# Mutating a minibinder against a thioesterase-like domain

The target is a fluoroacetyl-CoA-specific thioesterase-like domain-containing protein from leotiomyceta.

Target sequence: MSTSTNNSLELNSTRTAISSNAEIDQFPRVLATSRMVAFMEIAAARVLQPLLSPGQLSVGTSINVTHSAPTPVGAKVTAEAKYIGPKGKLYQFEVIAKDEAGEVGRGSHERAIVEIARLENGAKKSGASQ

Starting binder: MRTINVYVPGPEAAARRAERELLADGRRENPRARAVSLRRAEEVIDGVLTRVYAVQIEVPDPQ

In silico complex, binder last:
Amino acid sequence: MSTSTNNSLELNSTRTAISSNAEIDQFPRVLATSRMVAFMEIAAARVLQPLLSPGQLSVGTSINVTHSAPTPVGAKVTAEAKYIGPKGKLYQFEVIAKDEAGEVGRGSHERAIVEIARLENGAKKSGASQ
Amino acid sequence: MRTINVYVPGPEAAARRAERELLADGRRENPRARAVSLRRAEEVIDGVLTRVYAVQIEVPDPQ
Repeated sequence: MSTSTNNSLELNSTRTAISSNAEIDQFPRVLATSRMVAFMEIAAARVLQPLLSPGQLSVGTSINVTHSAPTPVGAKVTAEAKYIGPKGKLYQFEVIAKDEAGEVGRGSHERAIVEIARLENGAKKSGASQ
Repeated sequence: MRTINVYVPGPEAAARRAERELLADGRRENPRARAVSLRRAEEVIDGVLTRVYAVQIEVPDPQ
């Protein structure tokens, strides 16, 4: 711990995971797009983790990515998020996913920091209305 | 409002599967999530202008 670079705002973060599909439905056994997106969002959330105060979390507000190549189920996938800068109150990221054969997706992602209590109150008000 | 836009080069069937997967994930977050569109588009991939399908999902904020 003390011998590593102490950087409270890492510009990059990665998430390595095992490729999986979301459902077996006769489609090829390859990484589901929704899983690639989740890995990218997790990587970006990790960049913001040191900025969170008690009672806060970050949430994704948008993601705009290409899923350009398949990855076999069981293969290693790494998502990388690089903090680019602010846009108003939002945090902007470049996100890239790779497997052993190379890049399988990339794009942009935005996150906001929110209070957990505000999210819980919003959920309680949702009821059956509308 | 949370927006998800994914561009898929390849057959429409692959884009439709991506749409279903993304919508299902969005609906675990909020049952009112919806698939907004699936359209042909072009994106620069590895420096090459490439035909793709653009998939758009919206997930509303909780009320």

Nothing here was measured: all structures and effects on binding are computed predictions.

## 1. Val6Tyr and Glu21Ser

This double mutant is expected to be a much weaker binder than its parent, the starting design. Binder Val6, on the first strand, rests against target Thr33 and Val65, while Glu21, on the helix, touches target Ala22 and Ala32 and hydrogen-bonds to the Thr33 backbone. The mutant cannot be placed reliably. Tyrosine may be too bulky or serine too short, but their effects cannot be separated.

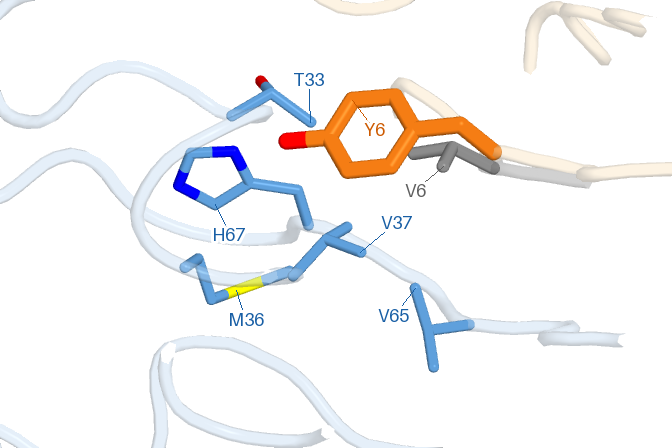
Val6Tyr laid onto the parent's pose, with the old side chain gray, the new one orange, and target residues including Thr33 and Val65 blue. These views use one predicted model apiece and draw its polar contacts as dashes; the text counts only contacts that most of the models share.

## 2. Glu21Val and Ile45Ser

Glu21Val with Ile45Ser gives a far poorer predicted binder, with no dependable pose. Valine cannot make glutamate's hydrogen bond, and serine removes the nonpolar bulk that Ile45, on the binder's second strand, lays against target Thr66 and Ser68. Either loss could be responsible.

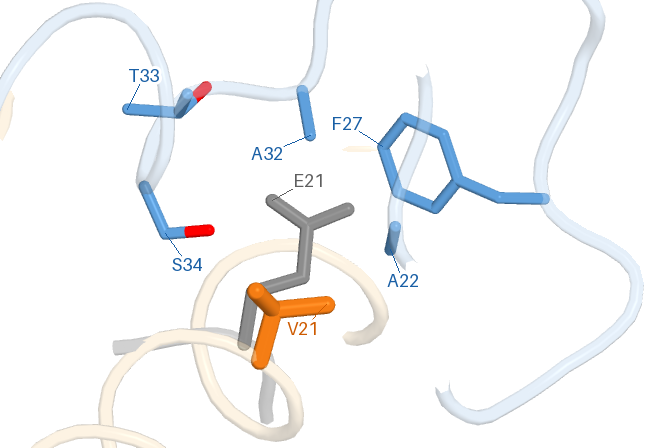
Glu21Val beside target Ala22, Ala32 and Thr33.

## 3. Leu22Met

The Leu22Met mutant is a poorer predicted binder. From the binder's helix, both side chains reach Thr33, Ser34 and Val37 on a target helix, so the contacts alone do not explain the drop. Branched leucine may fit more snugly than flexible methionine.

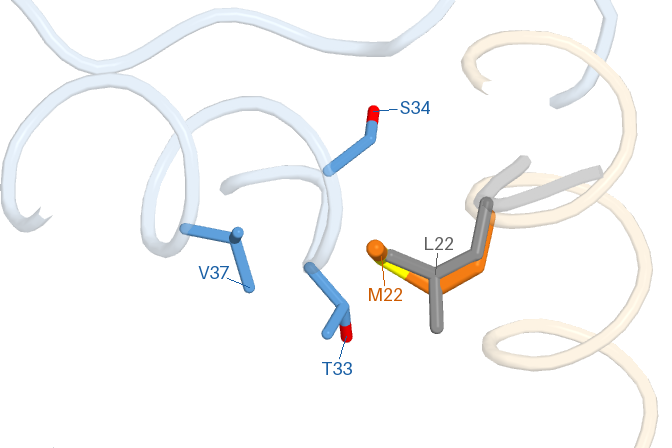
Leu22Met with target Thr33, Ser34 and Val37.

## 4. Arg2Phe

With Arg2Phe, the design is expected to be a much stronger binder, and it becomes the parent. Arginine, early in the binder's first strand, forms a salt bridge with target Glu41, hydrogen-bonds to the Gly60 backbone and lies against Gly60 and Thr61. Phenylalanine gives up the polar bonds but touches all three residues, along with target Ser62, Ile63 and His109. Broad packing by a rigid ring seems worth more here than the charge pair.

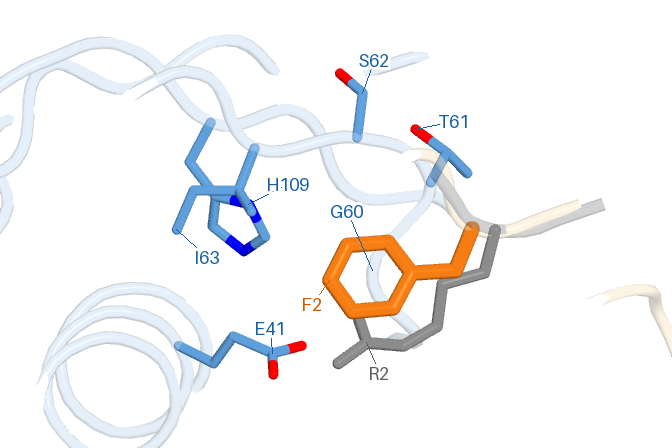
Arg2Phe among target Glu41, Gly60 to Ile63, and His109.

## 5. Phe2Leu and Leu22Lys

Combining Phe2Leu and Leu22Lys makes a far poorer predicted binder than the new parent, and no convincing complex emerges. One mutation removes the ring, and the other brings a charge to the patch around target Val37. This mutant alone cannot apportion the damage.

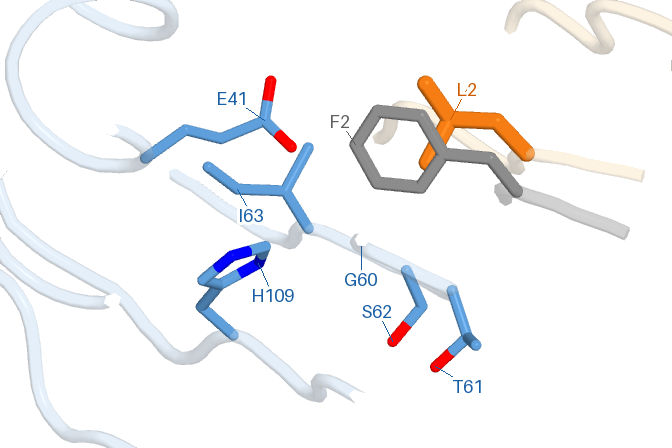
Phe2Leu near target Glu41, Ile63 and His109.

## 6. Asn5Trp

The Asn5Trp mutant is expected to be a much weaker binder. Binder residue 5 pairs with a target strand through backbone hydrogen bonds to Ile63 and Val65, and these survive. Tryptophan still leans on target Asn64 but loses asparagine's hydrogen bond to it, which suggests that bulk cannot replace this polar match.

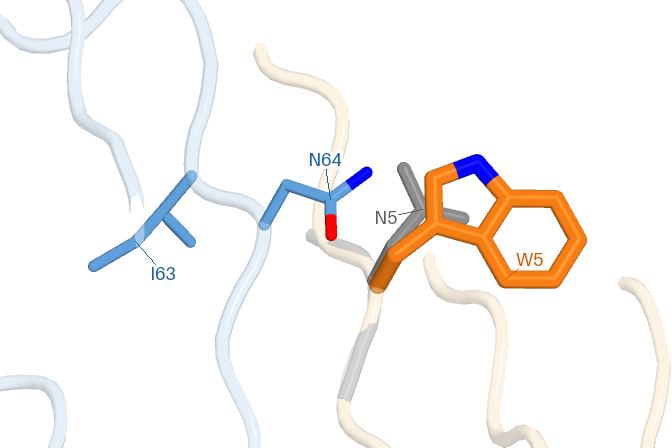
Asn5Trp alongside target Ile63 and Asn64.

## 7. Leu22Lys

On its own, Leu22Lys yields a far poorer predicted binder. Leucine covers target Thr33, Ser34 and Val37, whereas the mutant finds no reliable placement, probably because burying a charge there is costly. Lysine is thus enough to account for mutant 5, leaving the effect of Phe2Leu unknown.

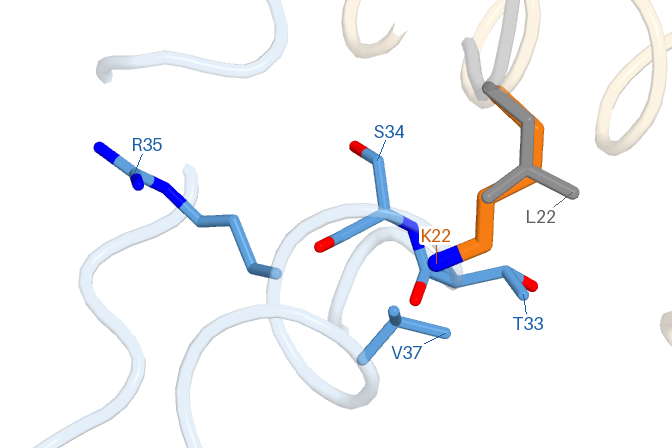
Leu22Lys laid onto the parent's pose, near target Thr33, Ser34, Arg35 and Val37.

## 8. Phe2Val

Phe2Val is expected to make a much weaker binder. Of the ring's partners on the target, valine keeps only Thr61, and binder Ile45 also loses touch with target Ser68. Being hydrophobic is apparently insufficient: the side chain must reach across the site.

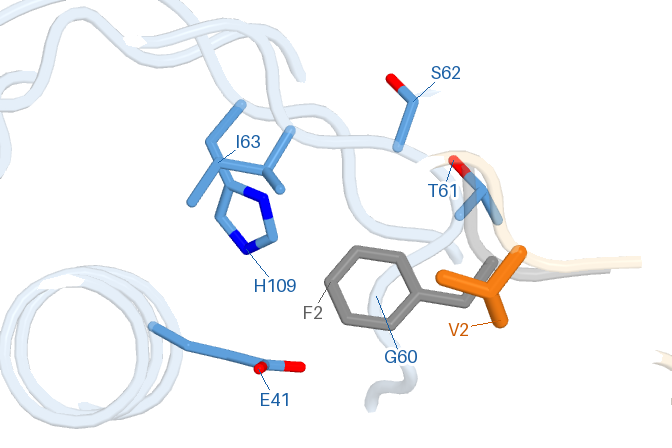
Phe2Val with target Glu41, Thr61, Ile63 and His109.

## 9. Tyr7Trp

The Tyr7Trp mutant is a poorer predicted binder. This binder strand position keeps its backbone hydrogen bonds to target Val65 and His67, and the indole lies against target Asn64 and Thr66. No lost contact explains the decline.

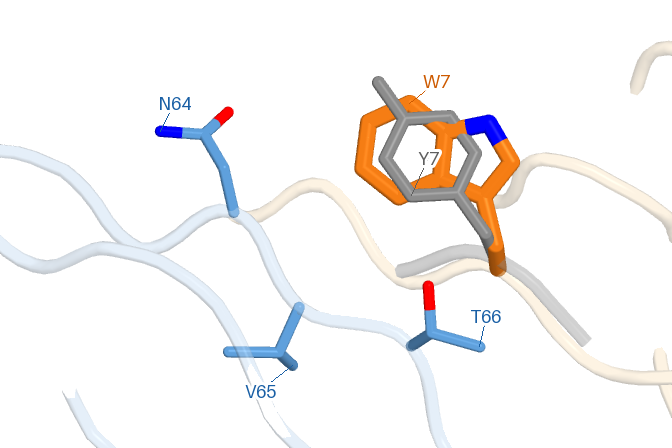
Tyr7Trp beside target Asn64, Val65 and Thr66.

## 10. Arg17Ala

Arg17Ala produces a far poorer predicted binder. In the parent, this arginine extends from the binder's helix to target Asp25 and Pro28, while alanine makes no lasting contact. Arginine's length, and perhaps its positive charge near the aspartate, appear to matter.

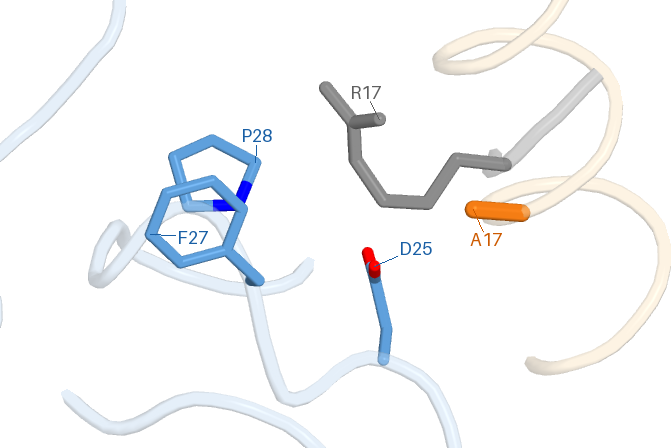
Arg17Ala near target Asp25, Phe27 and Pro28.

## 11. Arg17Trp

With Arg17Trp, the design is expected to be a much weaker binder. Tryptophan keeps target Pro28 and picks up target Asn21 and Ile24, but loses target Asp25. Since both small and large neutral residues fare badly, charge or flexibility may be what arginine supplies.

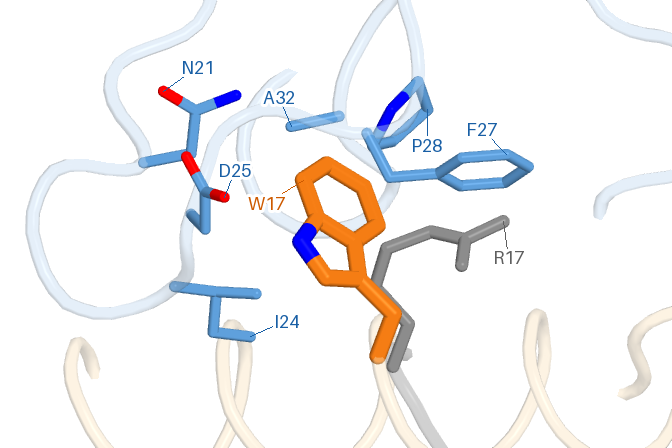
Arg17Trp among target Asn21, Ile24, Asp25 and Pro28.

## 12. Glu21Phe

The Glu21Phe mutant is a far poorer predicted binder. The parent's glutamate touches target Ala32 and hydrogen-bonds to the Thr33 backbone at the start of a helix. The mutant has no trustworthy pose to inspect, but a wholly nonpolar ring may be ill suited beside that polar backbone.

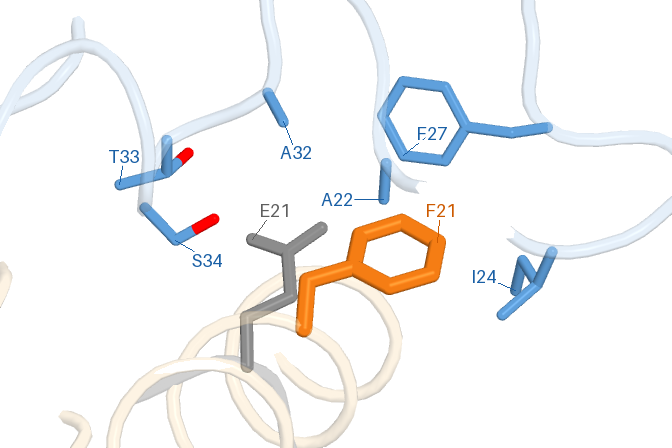
Glu21Phe near target Phe27, Ala32 and Thr33.

## 13. Asn5Leu

Asn5Leu is expected to give a much weaker binder. Strand pairing and contact with target Asn64 persist, but the hydrogen bond to Asn64 goes, and binder Ile45 slips from target Ser68. Leucine is close to asparagine in size, so this strengthens the inference from tryptophan that the polar amide matters.

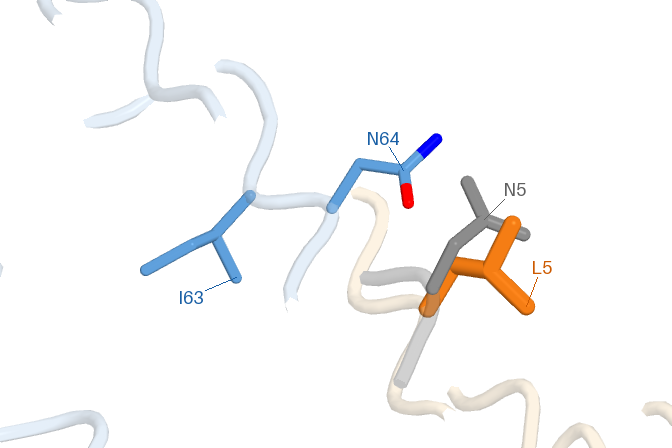
Asn5Leu alongside target Ile63 and Asn64.

## 14. Glu21His

The Glu21His mutant is about as good a predicted binder as the parent, which is retained. Histidine loses the bond to the target's Thr33 backbone, but keeps Ala32 and adds target Ala22, Ile24 and Asp25. Binder Arg17 also gains hydrogen bonds to target Asn21 and the Val30 backbone. These gains plausibly offset the loss, so glutamate's bond appears replaceable.

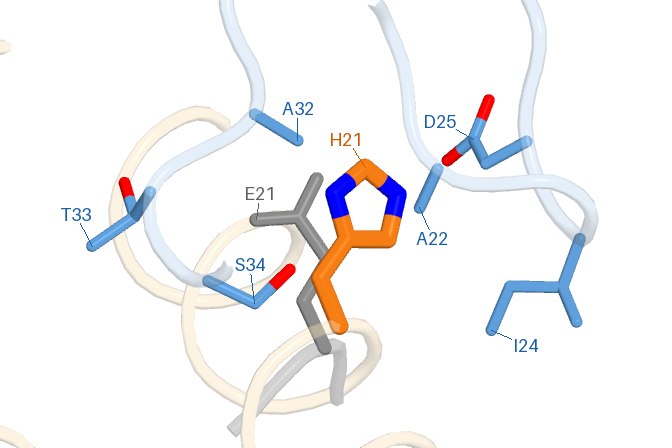
Glu21His among target Ala22, Ile24, Asp25, Ala32 and Thr33.

## 15. Val6Asp

Val6Asp makes a far poorer predicted binder. Valine sits against target Thr33, whereas the mutant settles into no credible complex. Aspartate probably pays for a partly buried charge, and it is also a poor strand former, placed between two binder residues that pair with the target.

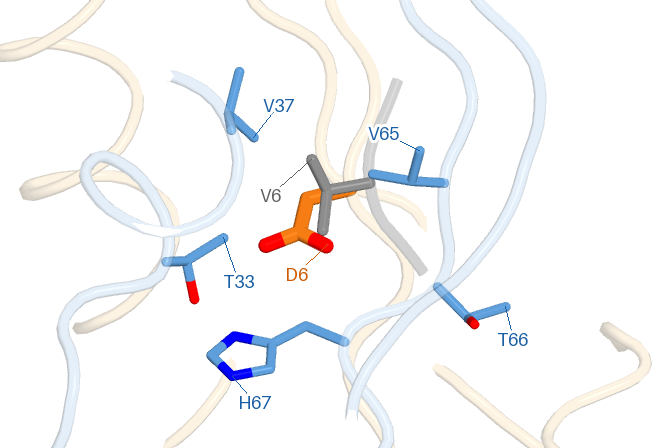
Val6Asp laid onto the parent's pose, near target Thr33, Val37 and Val65.

## 16. Arg17Asp and Asp25Glu

Together, Arg17Asp and Asp25Glu are expected to make a much weaker binder. The aspartate at binder position 17 has no persistent partner and may be repelled by target Asp25. The binder's own Asp25, further along its helix, hydrogen-bonds to target Ser34, but the longer glutamate only grazes Ser34 and Arg35. The binder shifts, and its Glu21 leaves target Ala32. Neither mutation is isolated here.

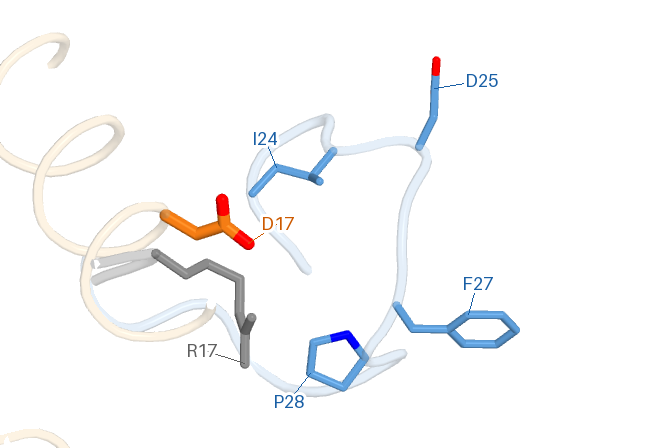
Arg17Asp near target Ile24, Asp25, Phe27 and Pro28.

## 17. Met1Gly

The Met1Gly mutant is a better predicted binder and becomes the parent. At the binder's N terminus, methionine only brushes target Thr61, and glycine is similarly loose against Gly60 and Thr61. The contacts do not explain the gain, though removing a side chain next to binder Phe2 might ease its fit.

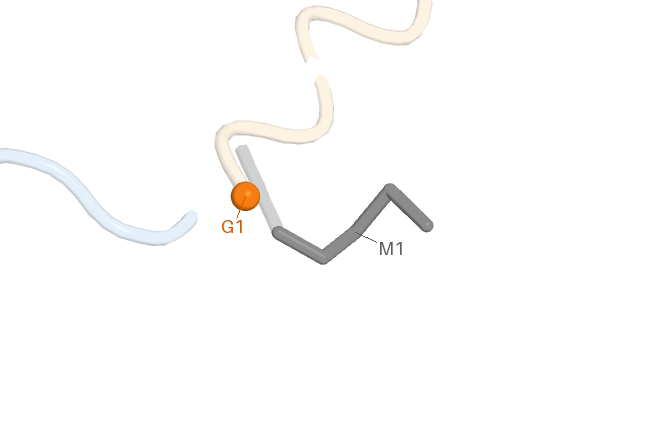
Met1Gly, with no target residue close enough to be drawn.

## 18. Val8Ile and Glu29Arg

With Val8Ile and Glu29Arg, the design is expected to be a stronger binder, and both mutations are carried forward. On the binder's first strand, Val8 skims target His67, and isoleucine also lightly reaches target Thr33. Position 29, on the binder's helix, has no sustained target contact either way. Slightly fuller packing or the altered charge could help, but neither mutation can be credited alone.

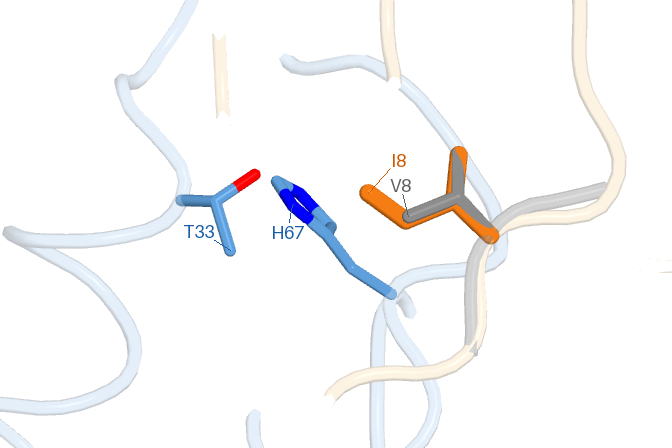
Val8Ile beside target Thr33 and His67.

## 19. Glu21Lys

Glu21Lys gives a far poorer predicted binder, so the parent stands. Lysine touches target Ile24 and Ala32 but loses the Thr33 backbone bond. Elsewhere, binder Val6 gains target Val65 while Ile45 loses target Ser68. Histidine also lacks that bond, so the difference may lie in lysine's positive charge near the start of a helix, or in less compensating contact.

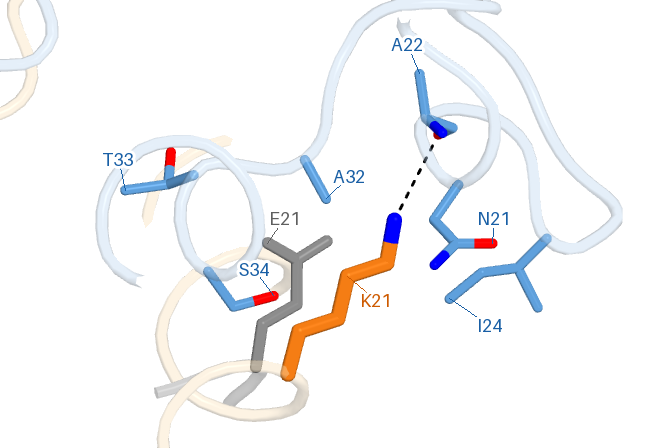
Glu21Lys near target Ile24, Ala32 and Thr33.

## What the target wants from a binder

The best design carries Met1Gly, Arg2Phe, Val8Ile and Glu29Arg. It is a far better predicted binder than the start, with a confidently modelled interface.

Final sequence: GFTINVYIPGPEAAARRAERELLADGRRRNPRARAVSLRRAEEVIDGVLTRVYAVQIEVPDPQ

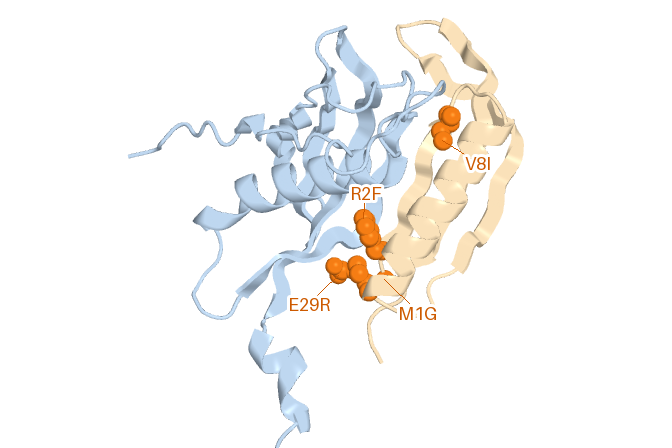
The final complex, with the target pale blue, the binder pale orange and side chains that differ from the start as orange spheres.

The predictions favor a binder strand whose residues 3, 5 and 7 pair through their backbone with target Thr61, Ile63, Val65 and His67. On that strand they favor phenylalanine at 2, spanning the site between target Glu41, Ile63 and His109, and asparagine at 5, hydrogen-bonded to target Asn64. A small hydrophobic residue suits position 6, and tyrosine is preferred to tryptophan at 7.

On the binder's helix, they favor leucine at 22 against target Ser34 and Val37, and glutamate or histidine at 21 near target Ala32. Arginine is preferred at 17, although it is not among the final model's steady contacts. Binder Asp25 bonds to target Ser34, and Ile45 covers target Thr66 and Ser68, but neither is tested alone. At the margins, Gly1 helps, as does Ile8 paired with Arg29.

The predictions argue against aspartate at 6, lysine at 21 or 22, phenylalanine at 21, a short side chain at 2, and hydrophobic replacements at 5 or 17.